User: The target is a TIGR02265 family protein from Myxococcota. How does the starting minibinder sit on it?

Target: MGVAVQGRSEVKGSWFVTGQRVLASRPDSVRDAVRAALPPEARGPFDEPLASEWYPEETLQAVLSALYDVVAEGEPERFEELMEETVEHGIHRFFSVVLKLSRPGFVLRQIPTMWKMIRRGPGHVRVEGAPGGSHVRYADFPFFADMHYRVLTRASIRVLLRQAGVRPAEVRVEDWGPSHLTLFARH

Starting binder: NSLTYEQFEEIIEAAKKEGLEYFPENAGKFLEMIFDLILPRSEEEKEILDELREKYADFIKKNS

Modelled complex:
């Protein structure tokens, strides 16, 4: 049976590798508790992720929910901090150098390319300049009813802004629905 | 303040290696994105980056 080609959402395994690196800075009991909160089908990808492999988006959804409950203790602010930490760990040192040779608007305009590197299946993003910043518009991605995804996405944009030299990194959720999310990034 | 040809080449080569390691299906697009992110701050830097784009053009085409 071939890879699912029917428009199923998938995420790159590098996300889970980075997640494990973030958890490695905490006591083993925290990682064990997160694992215990996962459904059985998510435990393999959680335990032994392969960076270049593609995993069902639902695997990430389960991991995010477990991280929210266990590490963030059900607190959205703590969860956003954890997501920003995770995104920062995913940014390689040389990439931080490149981002400093750029401008915030240019960095944000690369989000569609970054999206395609870590996502496969339905969903797309576009970036449009606006007074005082940019709109970042996600569409056709059916996970935005889940608050964990909205927080992760906002956190990702905040980290990109900070790496591009924008302080404070202000990102506002302007609108969302089951399959869309619109953010405004001030810069 | 201006970077030399060798300094830019080092950045581009590191980005090529990162793309091949972590994003092999999109290694050309990754490298093209890196070029698009770097904004030249002088005519000299622009000429250097133009030359490097030519040097890596085949890689980008074949790996996109």
């Amino acid at each position: 049976m071939g890879v699912a080609v029917q428009g199923r959402s998938e995420v790159k395994g590098s996300w889970f590798v980075t997640g494990q690196r973030v958890l490695a800075s905490r006591p083993d009991s925290v990682r064990d508790a997160v694992r215990a909160a996962l459904p059985p089908e998510a435990r393999g990808p959680f335990d032994e992720p392969l960076a270049s492999e593609w995993y069902p988006e639902e695997t990430l959804q389960a991991v995010l929910s477990a991280l929210y409950d266990v590490v963030a203790e059900g607190e959205p602010e703590r969860f956003e901090e954890l997501m920003e930490e995770t995104v920062e760990h995913g940014i390689h040192r040389f990439f931080s150098v490149v981002l400093k040779l750029s401008r915030p608007g240019f960095v944000l305009r690369q989000i569609p390319t970054m999206w395609k590197m870590i996502r496969r299946g339905p969903g797309h993003v576009r970036v449009e300049g606006a007074p005082g910043g940019s709109h970042v518009r996600y569409a056709d991605f059916p996970f935005f009813a889940d608050m964990h995804y909205r927080v992760l996405t906002r956190a990702s944009i905040r980290v990109l802004l900070r790496q591009a030299g924008v302080r404070p990194a202000e990102v506002r959720v302007e609108d969302w629905g089951p399959s869309h999310l619109t953010l405004f990034a001030r810069h | 303040n201006s970077l030399t040809y060798e300094q830019f080449e080092e950045i581009i080569e590191a980005a090529k290696k990162e793309g091949l390691e972590y994003f092999p299906e999109n290694a050309g697009k990754f490298l093209e994105m890196i070029f698009d992110l770097i904004l030249p701050r002088s005519e000299e830097e622009k000429e250097i980056l133009d030359e490097l784009r030519e040097k890596y053009a085949d890689f980008i085409k074949k790996n996109s």

Reply: None of these binders has been made or tested; structures and outcomes alike are computed. The binder's second helix lays Phe30, Met33, Ile34 and Leu37 against a largely hydrophobic target surface that includes Phe94, Phe95, Val98 and Met117. Its first helix reaches target His92 and Phe94. In the loops, binder Glu25 forms a salt bridge with target Lys12, and binder Leu39 makes a backbone hydrogen bond with target Leu101.

User: The first trial is N26S. Binder Asn26, in the loop between the helices, only grazes target Lys116 and Met117. What happens?

Reply: Predicted affinity rises sharply. Ser26 just brushes Met117, while binder Phe23 gains contact with target Lys12. The smaller residue may let the loop settle, though the contacts hardly explain so large an effect. N26S enters the parent sequence, the running best on which each edit is made.

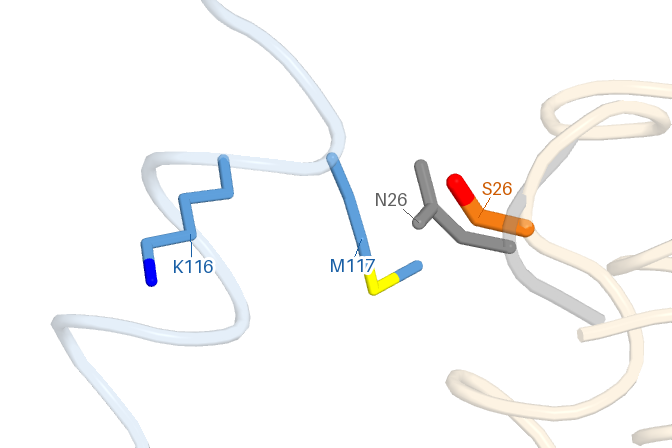
N26S near target Lys116 and Met117, with the old side chain in gray, the new one in orange and target residues in blue. Dashes in these pictures mark polar contacts in a single prediction; some don't hold up in repeat predictions, and the text doesn't count them.

User: What about E18Y? Glu18, in the binder's first helix, lies against target His92 and Phe94.

Reply: The predicted effect is positive, and E18Y is carried forward. Tyr18 has the same partners, and binder Ile11 now meets target Val97. An aromatic ring probably suits these two target rings better than a carboxylate does.

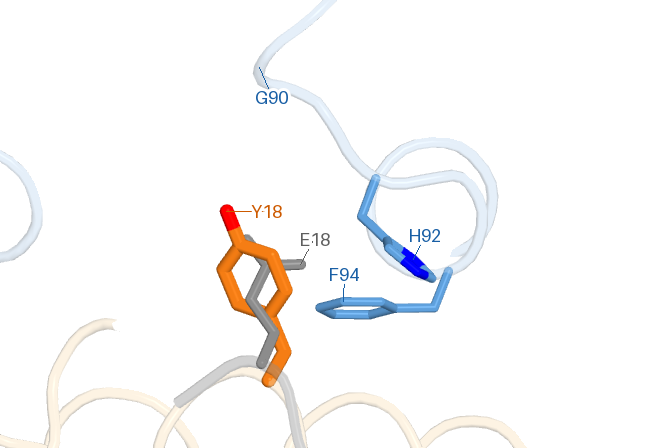
E18Y with target Gly90, His92 and Phe94.

User: On the same helix, binder Ala14 touches target Phe94. How does A14V fare?

Reply: It ranks lower than the parent sequence. Val14 still touches Phe94, but binder Ile11 loses target Val97 and binder Tyr22 loses target Ser14. The branched side chain may nudge the helix out of position.

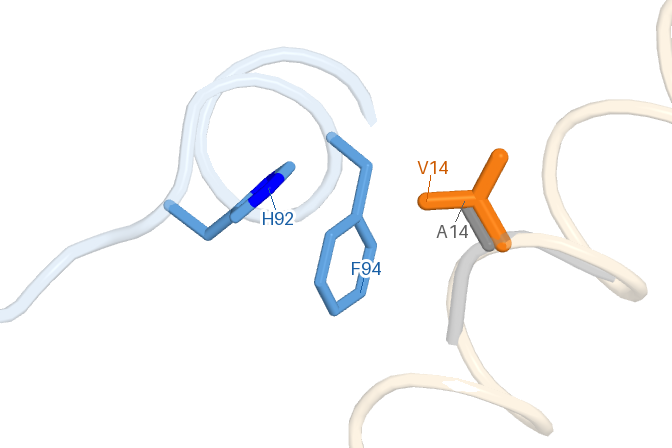
A14V beside target His92 and Phe94.

User: F30Y adds a hydroxyl to Phe30, which rests on target Phe94 and Met117 from the binder's second helix. Does it matter?

Reply: The edit is predicted to be neutral and is not kept. Tyr30 holds both contacts, although binder Ile11 slips off target Val97. The ring seems to do the work, with the hydroxyl merely tolerated.

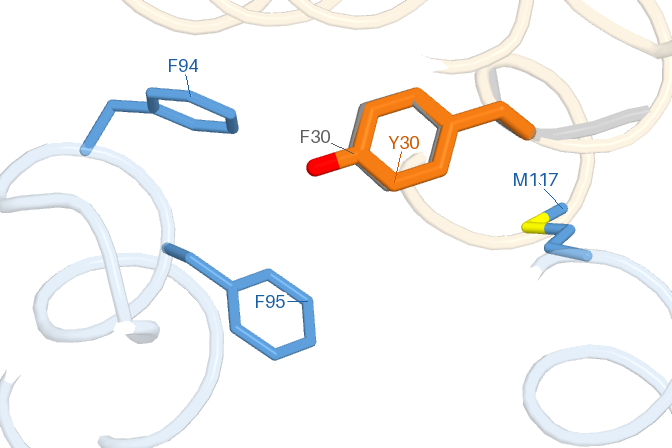
F30Y among target Phe94, Phe95 and Met117.

User: Binder Arg41, in the loop after that helix, has only a glancing contact with target Leu101. What does R41M do?

Reply: Predicted affinity falls steeply. Met41 has no consistent partner on the target, and binder Leu39 loses target Ser102 and Phe106. Arginine may support this loop's shape, an indirect role that its own faint contact would not reveal.

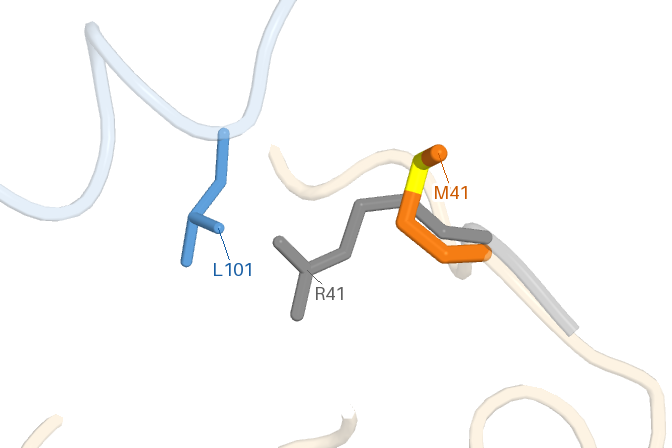
R41M near target Leu101.

User: And M33K? Met33, on the binder's second helix, nestles among target Phe95, Gln110, Thr113 and Met114.

Reply: This is predicted to be strongly deleterious. Lys33 retains only Thr113, and binder Leu37 trades target Val107 for Phe106. Lysine is long and flexible like methionine, but its charged tip is probably costly to bury here.

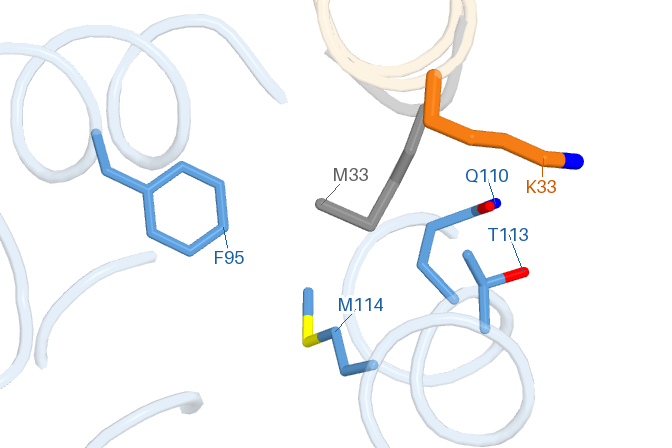
M33K with target Phe95, Gln110, Thr113 and Met114.

User: Back on the binder's first helix, Ile11 touches target Val97. What comes of I11F?

Reply: The design ranks far lower. Phe11 meets target Phe94 and Val98 instead, and binder Phe30 gains target Phe95. However, binder Tyr22, Phe23 and Ile38 lose target Ala51, Lys12 and Leu101, respectively. The bulky ring likely shifts how the whole binder sits.

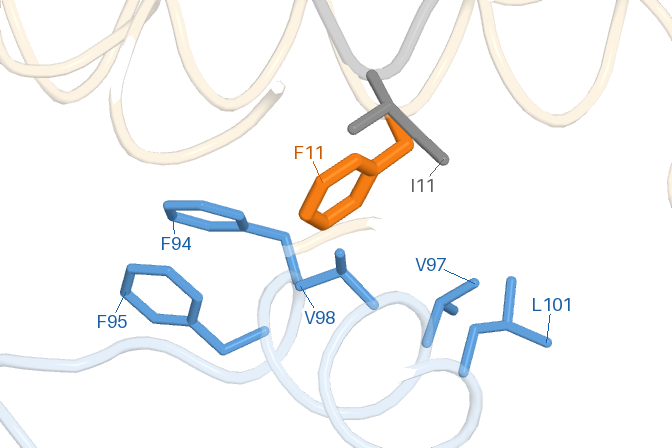
I11F among target Phe94, Phe95, Val97, Val98 and Leu101.

User: Y18Q replaces binder Tyr18, which leans on target His92 and Phe94. What is the prediction?

Reply: It is expected to reduce affinity greatly. Gln18 keeps Phe94 and hydrogen-bonds to the backbone of target Arg93, but gives up His92. Binder Ala15 also loses Phe94, and binder Ile38 loses target Val98. The new hydrogen bond apparently cannot make up for the ring.

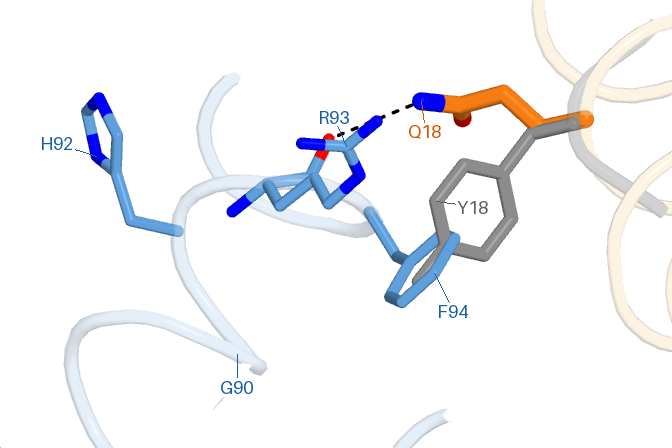
Y18Q with target Gly90, His92, Arg93 and Phe94.

User: How about Y18M, at the same spot against target His92 and Phe94?

Reply: The predicted effect is strongly negative, even though Met18 touches both residues. Tyrosine outranks glutamate, glutamine and methionine here, which suggests that a flat, rigid ring matters more than hydrophobicity alone.

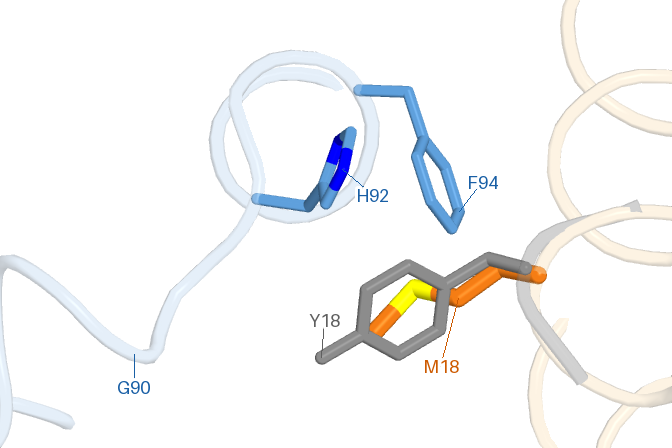
Y18M beside target Gly90, His92 and Phe94.

User: Leu37, on the binder's second helix, contacts target Phe95, Val98, Ser102, Val107 and Gln110, with a backbone hydrogen bond to Ser102. What follows from L37A?

Reply: A large fall in predicted affinity. Ala37 keeps the hydrogen bond and touches target Phe106, but the leucine's packing is gone. Binder Tyr18 and Phe30 gain target Phe95 while binder Met33 loses it. A methyl group probably leaves this pocket underfilled.

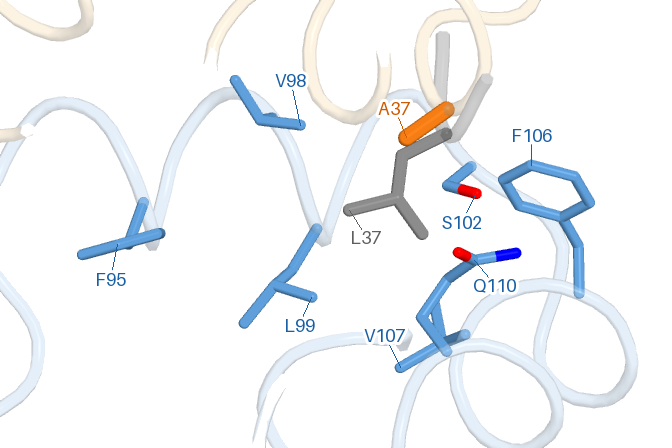
L37A with target Phe95, Val98, Leu99, Ser102, Phe106, Val107 and Gln110.

User: What if I11V shortens binder Ile11, where it meets target Val97?

Reply: Predicted affinity is essentially unchanged, so the parent sequence keeps isoleucine. Val11 only skims target Phe94, Val97 and Val98. Taken with I11F, this suggests the position tolerates a little less bulk far more readily than a large ring.

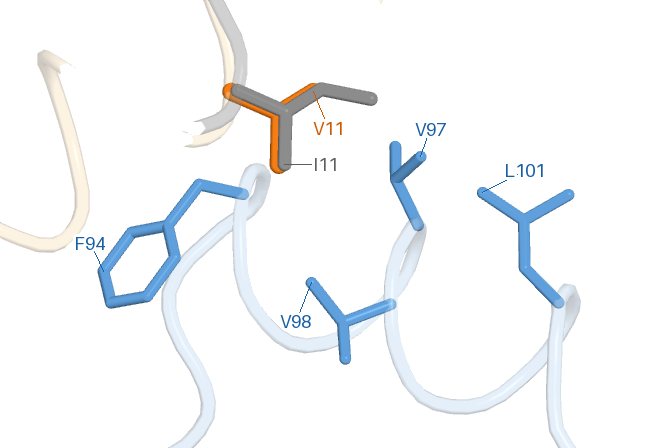
I11V near target Phe94, Val97, Val98 and Leu101.

User: One turn along, binder Ala15 sits against target Phe94. How does A15V compare?

Reply: It is predicted to be deleterious. Val15 keeps Phe94 and binder Ile11 gains it, but binder Tyr18 loses it. Binder Leu3 and Ile11 also part from target Leu101 and Val97, respectively. As at position 14, the fit seems too close for valine, which is also less favorable in helices than alanine.

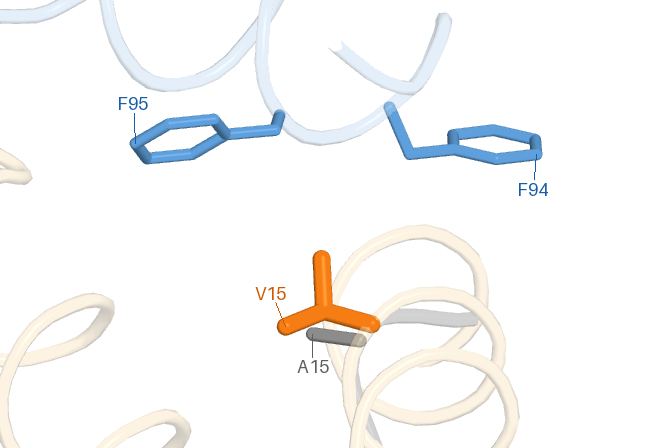
A15V beside target Phe94 and Phe95.

User: Tyr22, ending the binder's first helix, touches target Ser14 and Ala51 and hydrogen-bonds to target Arg21. What does Y22A do?

Reply: Predicted affinity falls. Ala22 merely brushes target Lys12, and the adjoining binder loop loses contacts: Phe23 with target Lys12, Pro24 with Ser52, and Glu25's hydrogen bond to Trp54. The tyrosine plausibly braces that loop against the target.

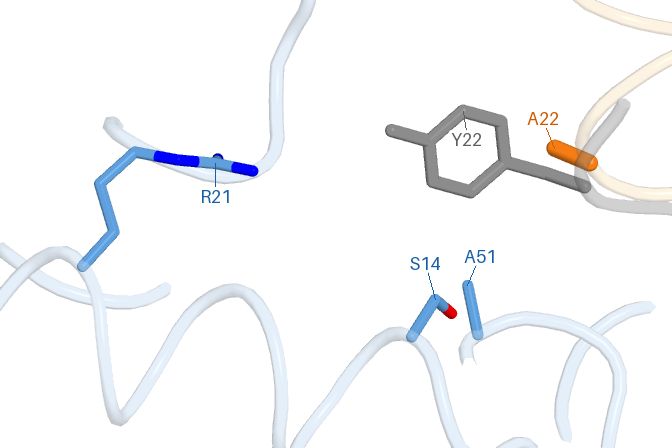
Y22A with target Ser14, Arg21 and Ala51.

User: Gly19, in the binder's first helix, makes no lasting contact with the target. What about G19A?

Reply: This edit is expected to enhance affinity, and it joins the parent sequence. Ala19 also stays clear of the target, but binder Tyr22 gains target His92. Alanine favors a helix more than glycine does, so it may steady the segment carrying Tyr18 and Tyr22.

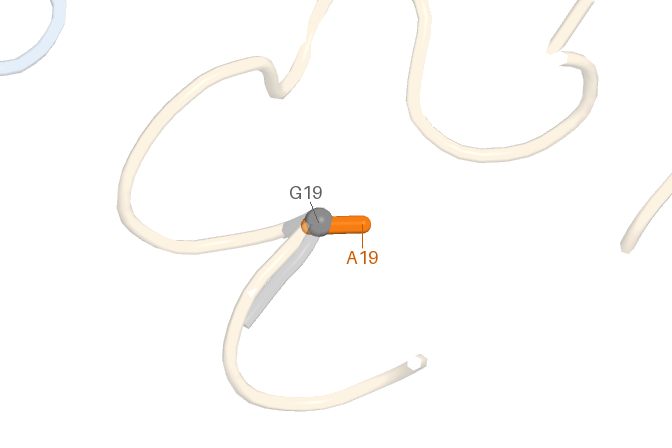
G19A, with no target residue close enough to be drawn.

User: Binder Tyr22 now rests on target Ser14, Ala51 and His92. How does Y22E rank?

Reply: Lower than the parent sequence. Glu22 makes only faint contact with target Lys12, Ser14 and Ala51. Binder Phe23 loses target Lys12 and Ile118, and binder Glu25 again loses its bond to target Trp54. Neither alanine nor glutamate seems able to brace the loop as the ring does.

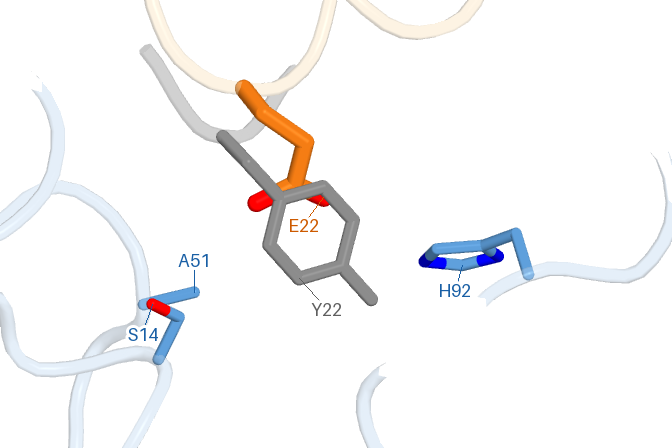
Y22E near target Ser14, Ala51 and His92.

User: Early in the binder's first helix, Phe8 just grazes target Leu101. What is the effect of F8Y?

Reply: It is predicted to be neutral, and Phe8 stays. Tyr8 grazes Leu101 in the same way, so the hydroxyl appears to find neither a partner nor an obstacle.

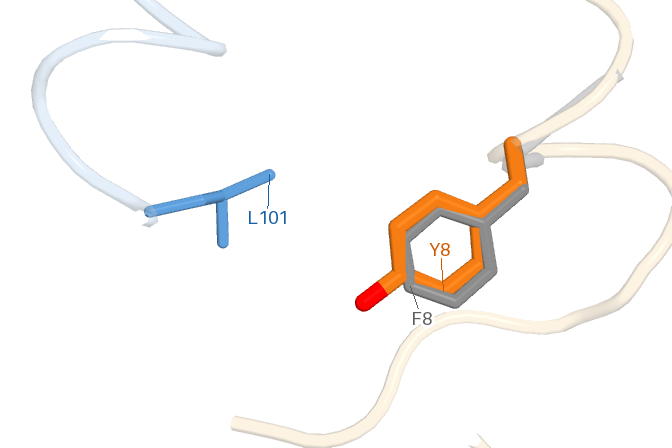
F8Y near target Leu101.

User: L37F puts a ring where binder Leu37 meets target Phe95, Val98, Ser102, Val107 and Gln110. How does that go?

Reply: Predicted affinity drops sharply. Phe37 keeps those partners and the backbone hydrogen bond, and both it and binder Asp36 reach target Phe106. Yet binder Leu3, Met33 and Leu39 lose target Leu101, Phe95 and Phe106, respectively. The ring probably displaces its neighbors; with L37A, this points to a leucine-sized pocket.

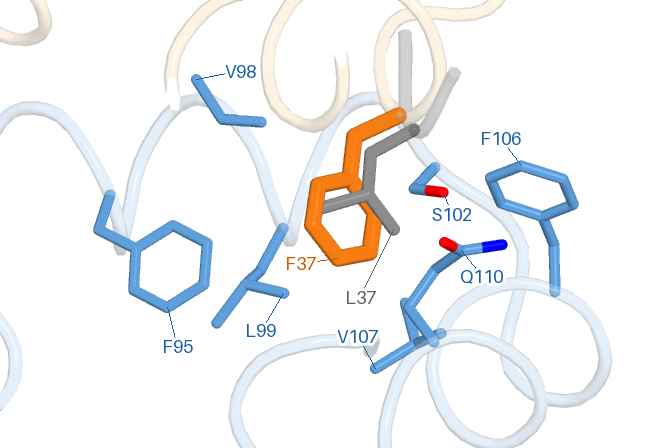
L37F among target Phe95, Val98, Leu99, Ser102, Phe106, Val107 and Gln110.

User: In the binder's connecting loop, Glu25 has a salt bridge to target Lys12 and a hydrogen bond to target Trp54. What about E25W?

Reply: The predicted effect is negative. Trp25 lies against Lys12 but makes neither polar interaction. Binder Tyr22 loses target Ser14 and His92, and binder Phe23 loses target Ile118. This site likely suits a carboxylate better than added bulk.

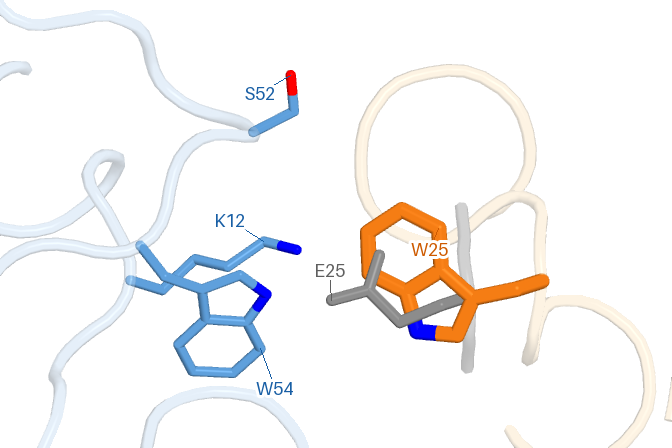
E25W with target Lys12, Ser52 and Trp54.

User: Which design is best overall?

Reply: The one carrying N26S, E18Y and G19A. It ranks far higher than the start, and its interface is predicted with confidence.

Final binder: NSLTYEQFEEIIEAAKKYALEYFPESAGKFLEMIFDLILPRSEEEKEILDELREKYADFIKKNS

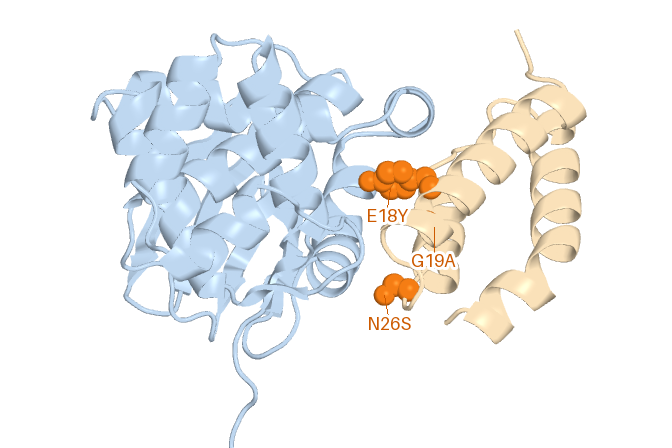
The whole final complex, with the target in pale blue, the binder in pale orange and the side chains that differ from the start as orange spheres.

User: So what does this target want from a binder?

Reply: The predictions favor well-fitted hydrophobic side chains on the surface around target Phe94, Phe95 and Val98: methionine at binder position 33, leucine at 37, and phenylalanine or tyrosine at 30, alongside the unedited Ile34, Ile38 and Leu39. On the first helix they favor tyrosines at 18 and 22 by target His92, alanines at 14 and 15 against Phe94, and isoleucine or valine at 11. Binder Glu25 supplies the polar link to target Lys12 and Trp54. Ser26, Ala19 and Arg41 are favored despite little or no target contact, perhaps because they shape the binder itself.

The predictions argue against lysine at 33, a smaller or larger residue at 37, extra bulk at 11, 14 or 15, and giving up the rings at 18 and 22, the carboxylate at 25 or the arginine at 41.